Substitutions in a nanobody against the RGS domain of A-kinase anchor protein 10

The starting design was a 123-residue nanobody, modelled with its binding loops resting against helices and loops on the RGS domain of human mitochondrial A-kinase anchor protein 10.

The target sequence was: YLADILFCESALFYFSEYMEKEDAVNILQFWLAADNFQSQLAAKKGQYDGQEAQNDAMILYDKYFSLQATHPLGFDDVVRLEIESNICREGGPLPNCFTTPLRQAWTTMEKVFLPGFLSSNLYYKYL

The starting binder was: EVQLVESGGGLVQPGGSLRLSCAASGFISSIKAMGWFRQAPGQEREFVALIYTSTGYTDYSDSARGRFTISRDNAKNTVYLQMNSLKPEDTGVYFCAAKRGYISFDRSSVDYWGQGTQVTVSS

Predicted structure:
């Protein structure tokens, strides 16, 4: 399962190498960064500066979602507009603000890339 | 800049077969997936099939699954759509599509379109 890879440091190391070889590491980097952002906000249990959270979320937005994104992953306009709304919400983003693109990135890694990794020499090196 | 050129369309009887080709040229190293959409008159382009260039992962619409096969010739940067058991409902203009991103392969996520090739299934 993809969860066994992403939540295990040694497996993640080799999966990251595989994604580099497939020229697709940016989707993994997005998932890790957005998941970390959400986890850190959730751990604060609502005790966080909304403006600071918005500024942090905007870094991810500019990198992966904006029309001028430096690392575009192919998110459509519906998702981009949803993320804009979530980030610009009164009081700042909630810990679930990236849930939709996180799910899409997970599904893509699981369906498109994981099977090739599990049959790769990199996976055998991990084992 | 990427250019997509389709070929192989035509007139065929129900139950027949056609093979569409799409040749990609230009800055093709940026392309992560290629595929096919089709459009009947007065309707929106609808997804038919995709293939990822790196892994070879394929997916199909429900109407295409089991009858159509997408494949890729890596050496020629060409994608094929083998269409078998054709029905009148398959009639339309078939567009080659390519995208630079990894997420989803829908009409709004496509970065490059071909000019289209006509497929007509009629007795």
């Amino acid at each position: 399962y993809l969860a066994d890879i992403l939540f295990c440091e040694s497996a993640l190391f080799y999966f990251s190498e595989y994604m580099e070889k497939e020229d697709a590491v940016n989707i993994l980097q997005f998932w890790l960064a957005a998941d970390n952002f959400q986890s850190q906000l959730a751990a604060k249990k609502g005790q966080y500066d909304g403006q600071e959270a918005q500024n942090d979320a905007m870094i991810l937005y500019d990198k992966y979602f904006s029309l001028q994104a430096t690392h575009p992953l192919g998110f459509d306009d519906v998702v981009r507009l949803e993320i804009e709304s979530n980030i610009c919400r009164e009081g700042g983003p909630l810990p679930n603000c990236f849930t939709t693109p996180l799910r899409q990135a997970w599904t893509t890694m699981e369906k498109v890339f994981l099977p090739g990794f599990l049959s790769s020499n990199l996976y055998y090196k991990y084992l | 800049e990427v250019q997509l050129v389709e070929s192989g369309g035509g007139l065929v009887q129900p139950g027949g077969s056609l093979r569409l080709s799409c040749a990609a040229s230009g800055f093709i190293s940026s392309i992560k997936a290629m595929g096919w959409f089709r459009q009947a008159p007065g309707q929106e382009r609808e997804f038919v099939a995709l293939i990822y260039t790196s892994t070879g992962y394929t997916d199909y619409s429900d109407s295409a699954r089991g009858r159509f096969t997408i494949s890729r010739d890596n050496a020629k940067n060409t994608v094929y759509l083998q269409m078998n058991s054709l029905k009148p409902e398959d009639t339309g203009v078939y567009f080659c599509a390519a995208k630079r991103g990894y997420i989803s392969f829908d009409r709004s996520s496509v970065d490059y379109w071909g000019q289209g090739t006509q497929v007509t299934v009629s007795s």

Residues are numbered sequentially along each chain, not by an antibody scheme. In the binder's CDR1, Lys32 formed a salt bridge with target Asp23. In CDR2, Tyr52, Thr55 and Tyr57 gathered around target Val112. In CDR3, Tyr102 and Ile103 lay against a largely nonpolar surface and hydrogen-bonded, backbone to backbone, with target Leu73. Binder Asp106 sat near another negative charge, target Asp76.

All the structures and outcomes here were computed, by predicting each complex and assessing its interface, and none was measured. Each variant was compared with the working design, meaning the best one up to that point.

1. Arg107→Glu together with Ser108→Asn was a probable wash for predicted binding. Binder position 107 had no lasting contact with either side chain, and position 108 gave up only a faint touch on target Asp76. Even a charge reversal seemed to matter little at this fringe, and the starting design stayed in place.

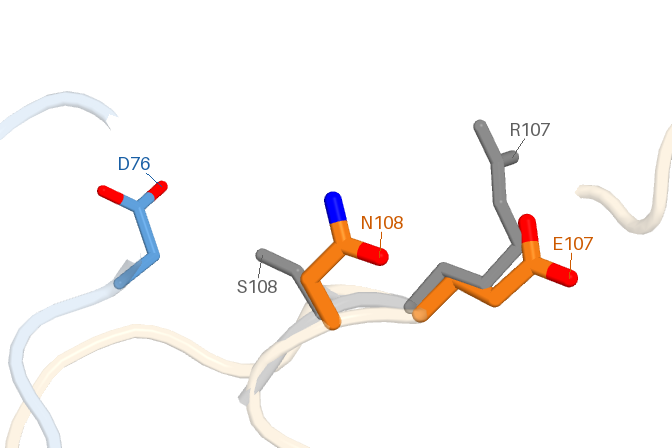
Arg107→Glu and Ser108→Asn are shown with target Asp76, with old side chains in gray, new ones in orange and the target in blue. These views use one predicted model apiece and draw its polar contacts as dashes; the text goes by what most predictions agree on, which may be fewer bonds.

2. In this binder, Thr55→Gln was predicted to boost binding. Threonine had hydrogen-bonded to the backbone of target Val112. Glutamine bonded to target Glu22 instead, while still resting against Val112 and Phe113. Its extra length probably let the amide reach a polar partner without leaving the nonpolar patch. Gln55 entered the working design.

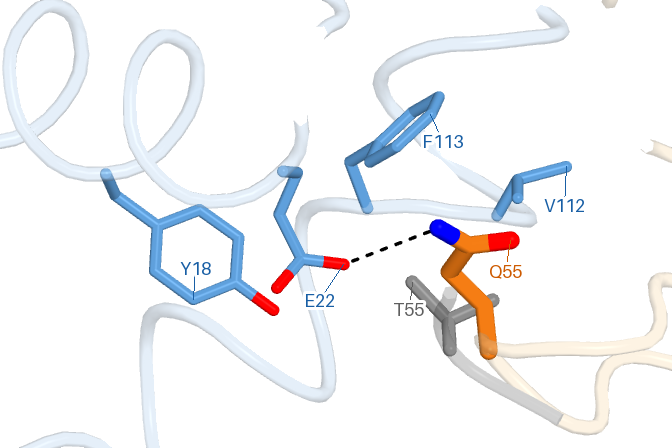
Thr55→Gln is shown with target Tyr18, Glu22, Val112 and Phe113.

3. When Gln55→Ser and Tyr102→Glu were applied, contact with the target was expected to weaken sharply. Ser55 traded the bond to target Glu22 for one to the Val112 backbone and lost touch with Phe113. Glu102 still met target Ala24 and Phe113 but no longer Ile27. Burying a carboxylate where an aromatic ring had been was plausibly costly, although the two effects could not be separated. Neither substitution was kept.

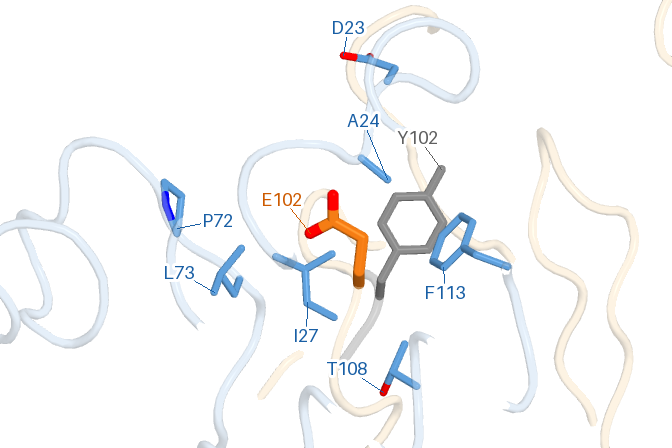
Tyr102→Glu is shown among target residues including Ala24, Ile27, Leu73 and Phe113.

4. Tyr52→Val was a probable impairment, and a large one in the prediction. Both side chains touched target Val112, so the contact partners alone did not explain the drop. A small, branched valine may have covered less surface than the ring, or given neighbouring binder residues less support. Tyr52 stayed.

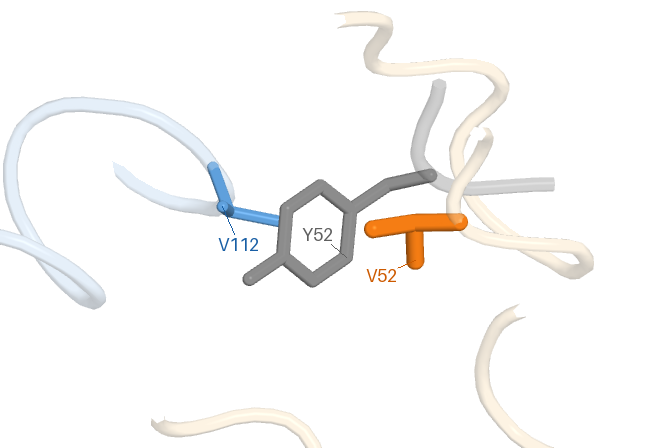
Tyr52→Val is shown with target Val112.

5. Ser54→Lys combined with Ser108→Asp boosted modelled binding. Ser54 had made no consistent contact, whereas the long lysine reached the backbone of target Lys21 and formed a hydrogen bond. Binder position 108 only grazed target Asp76 before and after. The contacts pointed toward the lysine, but this variant alone could not assign the credit. Both were carried forward.

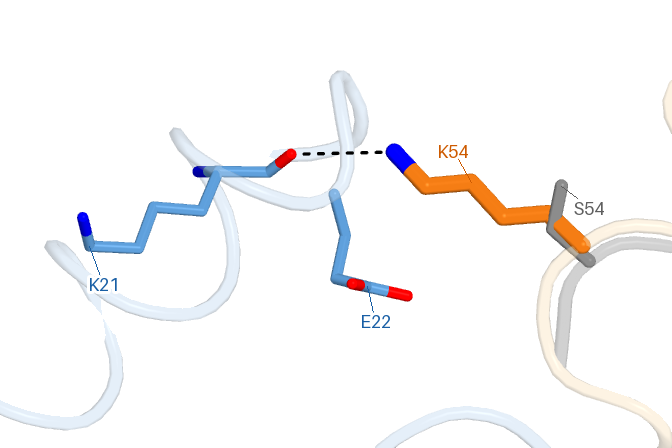
Ser54→Lys is shown with target Lys21 and Glu22.

6. With the reversal Lys54→Ser, the hold on the target was expected to weaken. The hydrogen bond to the backbone of target Lys21 disappeared. Because binder Asp108 remained, this comparison isolated the lysine and indicated that it contributed in its own right. The working design kept Lys54.

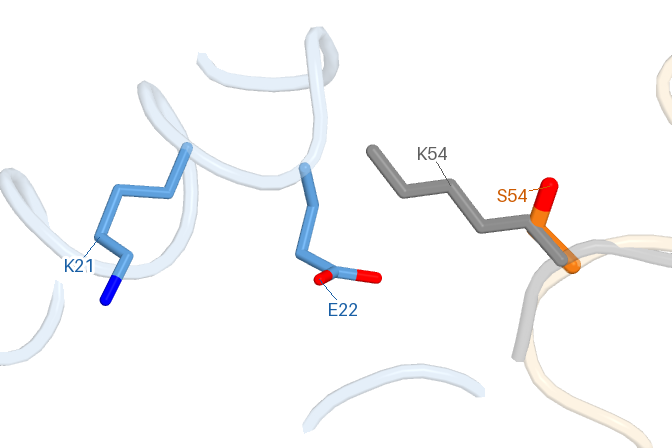
Lys54→Ser is shown with target Lys21 and Glu22.

7. Gln55→Val came out as a probable impairment of computed binding. Valine still leaned on target Phe113, but lost the contact with Val112 and the hydrogen bond to Glu22. A short hydrocarbon side chain could apparently do only part of glutamine's job, and it was not adopted.

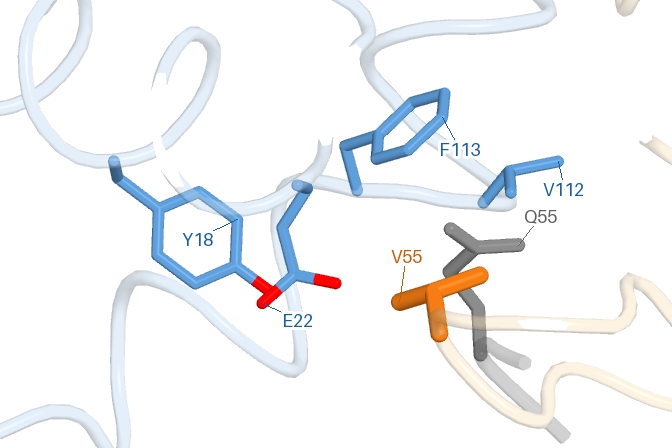
Gln55→Val is shown with target Tyr18, Glu22, Val112 and Phe113.

8. In this binder, Gly101→Leu was predicted to boost binding. Glycine, having no side chain, had only skimmed target Leu73 and Gly74. Leucine settled against both and extended to Pro72, probably covering loop surface that had been left open. Binder Ile103 also gained contact with target Gly74. Leu101 joined the working design.

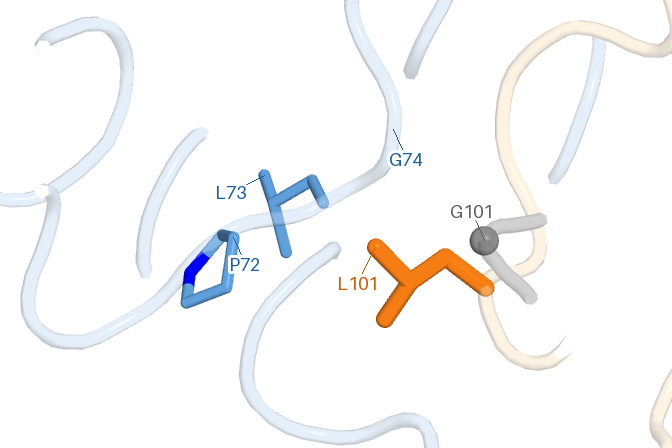
Gly101→Leu is shown with target Pro72, Leu73 and Gly74.

9. When Tyr57→Asp was applied, the interface was expected to weaken greatly. Tyrosine had lain across target Lys111 and Val112, and aspartate replaced that packing with a salt bridge to Lys111. An ion pair must pay for shedding water, and this one probably returned too little to make up for the ring. Tyr57 was retained.

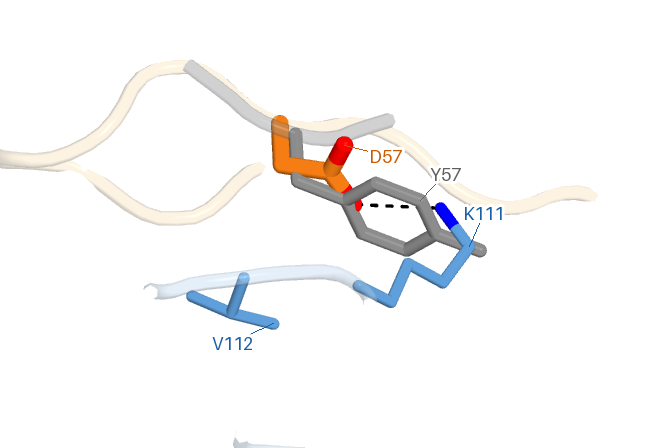
Tyr57→Asp is shown with target Lys111 and Val112.

10. Ser109→Thr was a probable improvement, though the predicted gain was slight. Serine had brushed target Gly74, while threonine rested against target Asp76. The added methyl group may have made a snugger fit at the edge of the site. Thr109 was carried forward.

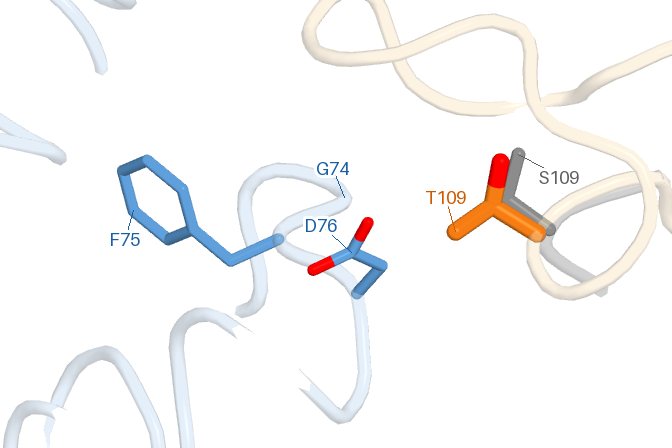
Ser109→Thr is shown with target Gly74, Phe75 and Asp76.

11. In a binder that now carried Leu101 and Thr109, Gln55→Val reduced predicted binding severely. Valine touched target Glu22 and Phe113, but it offered no hydrogen bond and lost Val112. Binder Lys54 also lost a salt bridge it had by then formed with target Glu22, and binder Leu101 slipped off target Pro72. These wider losses may explain why the same substitution cost more this time. Gln55 stayed.

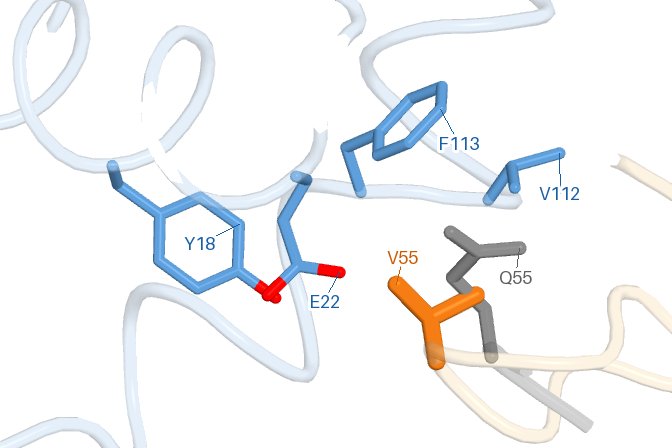
Gln55→Val is shown beside target Tyr18, Glu22, Val112 and Phe113.

12. When Lys54→Ser was applied to this working design, contact was expected to weaken slightly. Lysine had bonded to the backbone of target Lys21 and paired its charge with Glu22, whereas serine hardly reached Glu22. The penalty was small but ran in the same direction as before, consistent with a useful role for length and positive charge. Lys54 remained.

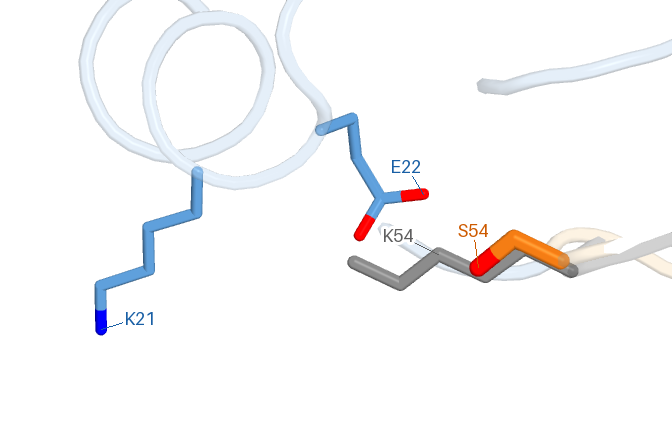
Lys54→Ser is shown beside target Lys21 and Glu22.

13. Tyr57→Leu was a probable impairment in the model. Leucine kept the same partners, target Lys111 and Val112, so no lost contact accounted for the result. Being nonpolar was apparently not enough here, and a broad, flat ring may have fitted better. The substitution was dropped.

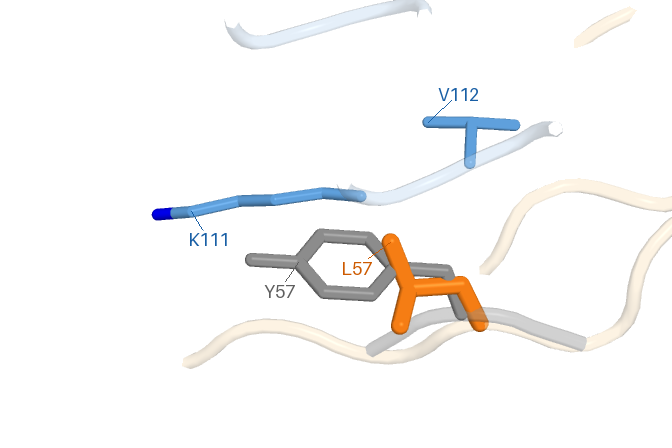
Tyr57→Leu is shown with target Lys111 and Val112.

14. In this binder, Leu101→Asn reduced computed binding. Asparagine stayed against target Leu73 and Gly74 but gave up Pro72. Since it is close to leucine in size yet polar, the result suggested that this stretch of target loop favored a hydrocarbon partner. Leu101 was kept.

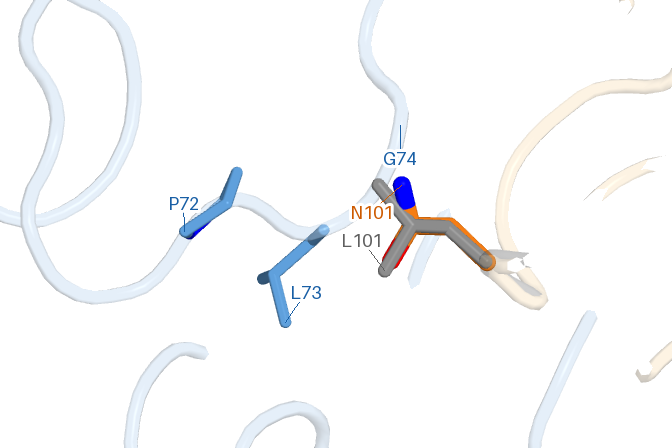
Leu101→Asn is shown with target Pro72, Leu73 and Gly74.

15. With Lys99→Ser, binding was expected to persist about unchanged. Lysine had made only glancing contact with target Gly74, and serine had no stable partner. Binder Ser104 and Thr109 picked up contacts with that glycine, perhaps offsetting small losses elsewhere. The working design retained Lys99.

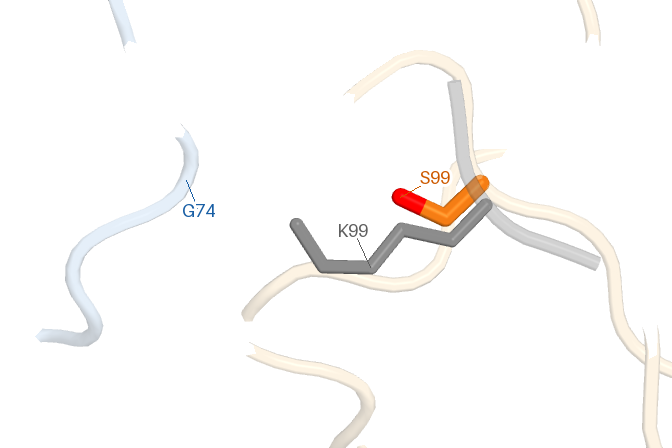
Lys99→Ser is shown with target Gly74.

16. Tyr57→Glu was a probable impairment of predicted binding. Glutamate touched target Val112 but lost Lys111, forming no salt bridge despite the opposite charge. Taken with aspartate and leucine, it supported the inference that this position depended on tyrosine's shape and surface. Tyr57 again stayed.

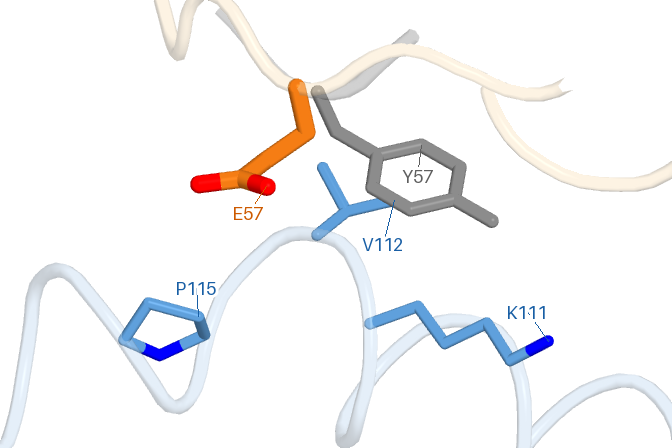
Tyr57→Glu is shown with target Lys111, Val112 and Pro115.

17. Together, Ile28→Thr and Ala33→Ile boosted modelled binding. Neither CDR1 position held a lasting contact with the target, before or after. Binder Lys99, however, now lay against target Gly74 and hydrogen-bonded to its backbone. The pair may have acted indirectly by adjusting how the loops sat, and neither could be credited alone. Both entered the working design.

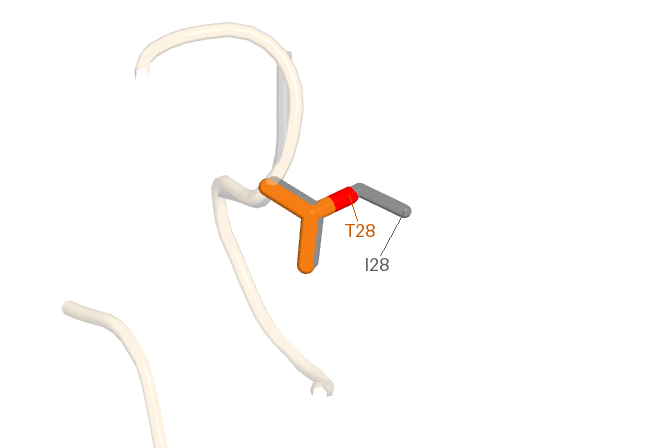
Ile28→Thr is shown with no target residue close enough to be drawn.

18. When Asp106→His was applied, binding was expected to remain much the same. Histidine replaced the like-charge encounter with target Asp76 by a hydrogen bond and close packing. However, binder Asp108 now sat near that same target aspartate, so the repulsion may simply have moved. The substitution was not kept.

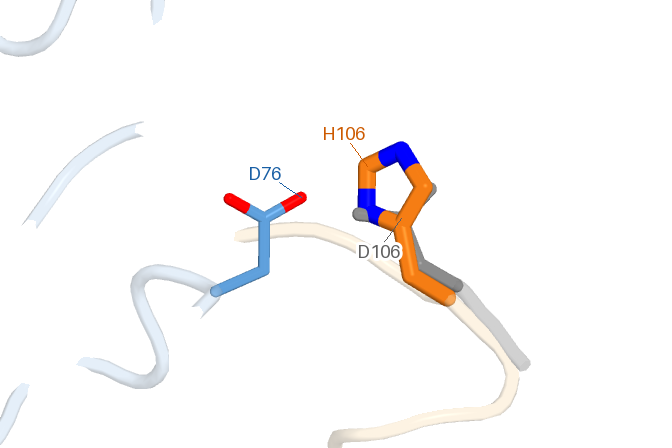
Asp106→His is shown with target Asp76.

The best design overall was variant 17, which carried Ile28→Thr, Ala33→Ile, Ser54→Lys, Thr55→Gln, Gly101→Leu, Ser108→Asp and Ser109→Thr. Its predicted binding was far better than that of the starting design, and its interface was modelled with confidence.

Its sequence was: EVQLVESGGGLVQPGGSLRLSCAASGFTSSIKIMGWFRQAPGQEREFVALIYTKQGYTDYSDSARGRFTISRDNAKNTVYLQMNSLKPEDTGVYFCAAKRLYISFDRDTVDYWGQGTQVTVSS

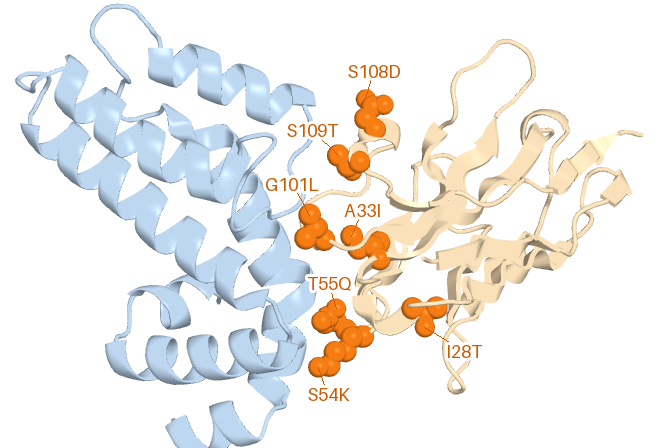
The whole final complex is shown with the target in pale blue, the binder in pale orange and the side chains that differ from the start as orange spheres.

So what did this target want from a binder? In CDR2, the predictions favored tyrosines at 52 and 57 around target Val112. Beside them, they favored long polar side chains: Gln55 spanning target Glu22, Val112 and Phe113, and, more modestly, Lys54 reaching target Glu22 and the Lys21 backbone. Binder Lys32 supplied a salt bridge to target Asp23, though it was never varied.

In CDR3, the predictions favored a nonpolar Leu101 along target Pro72 to Gly74, with a slight preference for threonine at binder position 109. Binder Tyr102 covered target Ala24, Ile27 and Phe113, while binder Ile103 nestled between the target's Leu73 loop and its helices. Both looked central, although Tyr102 was changed only in a pair and Ile103 not at all. Away from direct contact, binder Thr28 and Ile33 were favored together, whereas the substitutions tried at 99, 106 and 107 made little difference.

The predictions argued against shortening binder residues 54 and 55, putting a polar side chain at 101, and exchanging the interface tyrosines for aliphatic or acidic residues, even where the exchange offered a new salt bridge.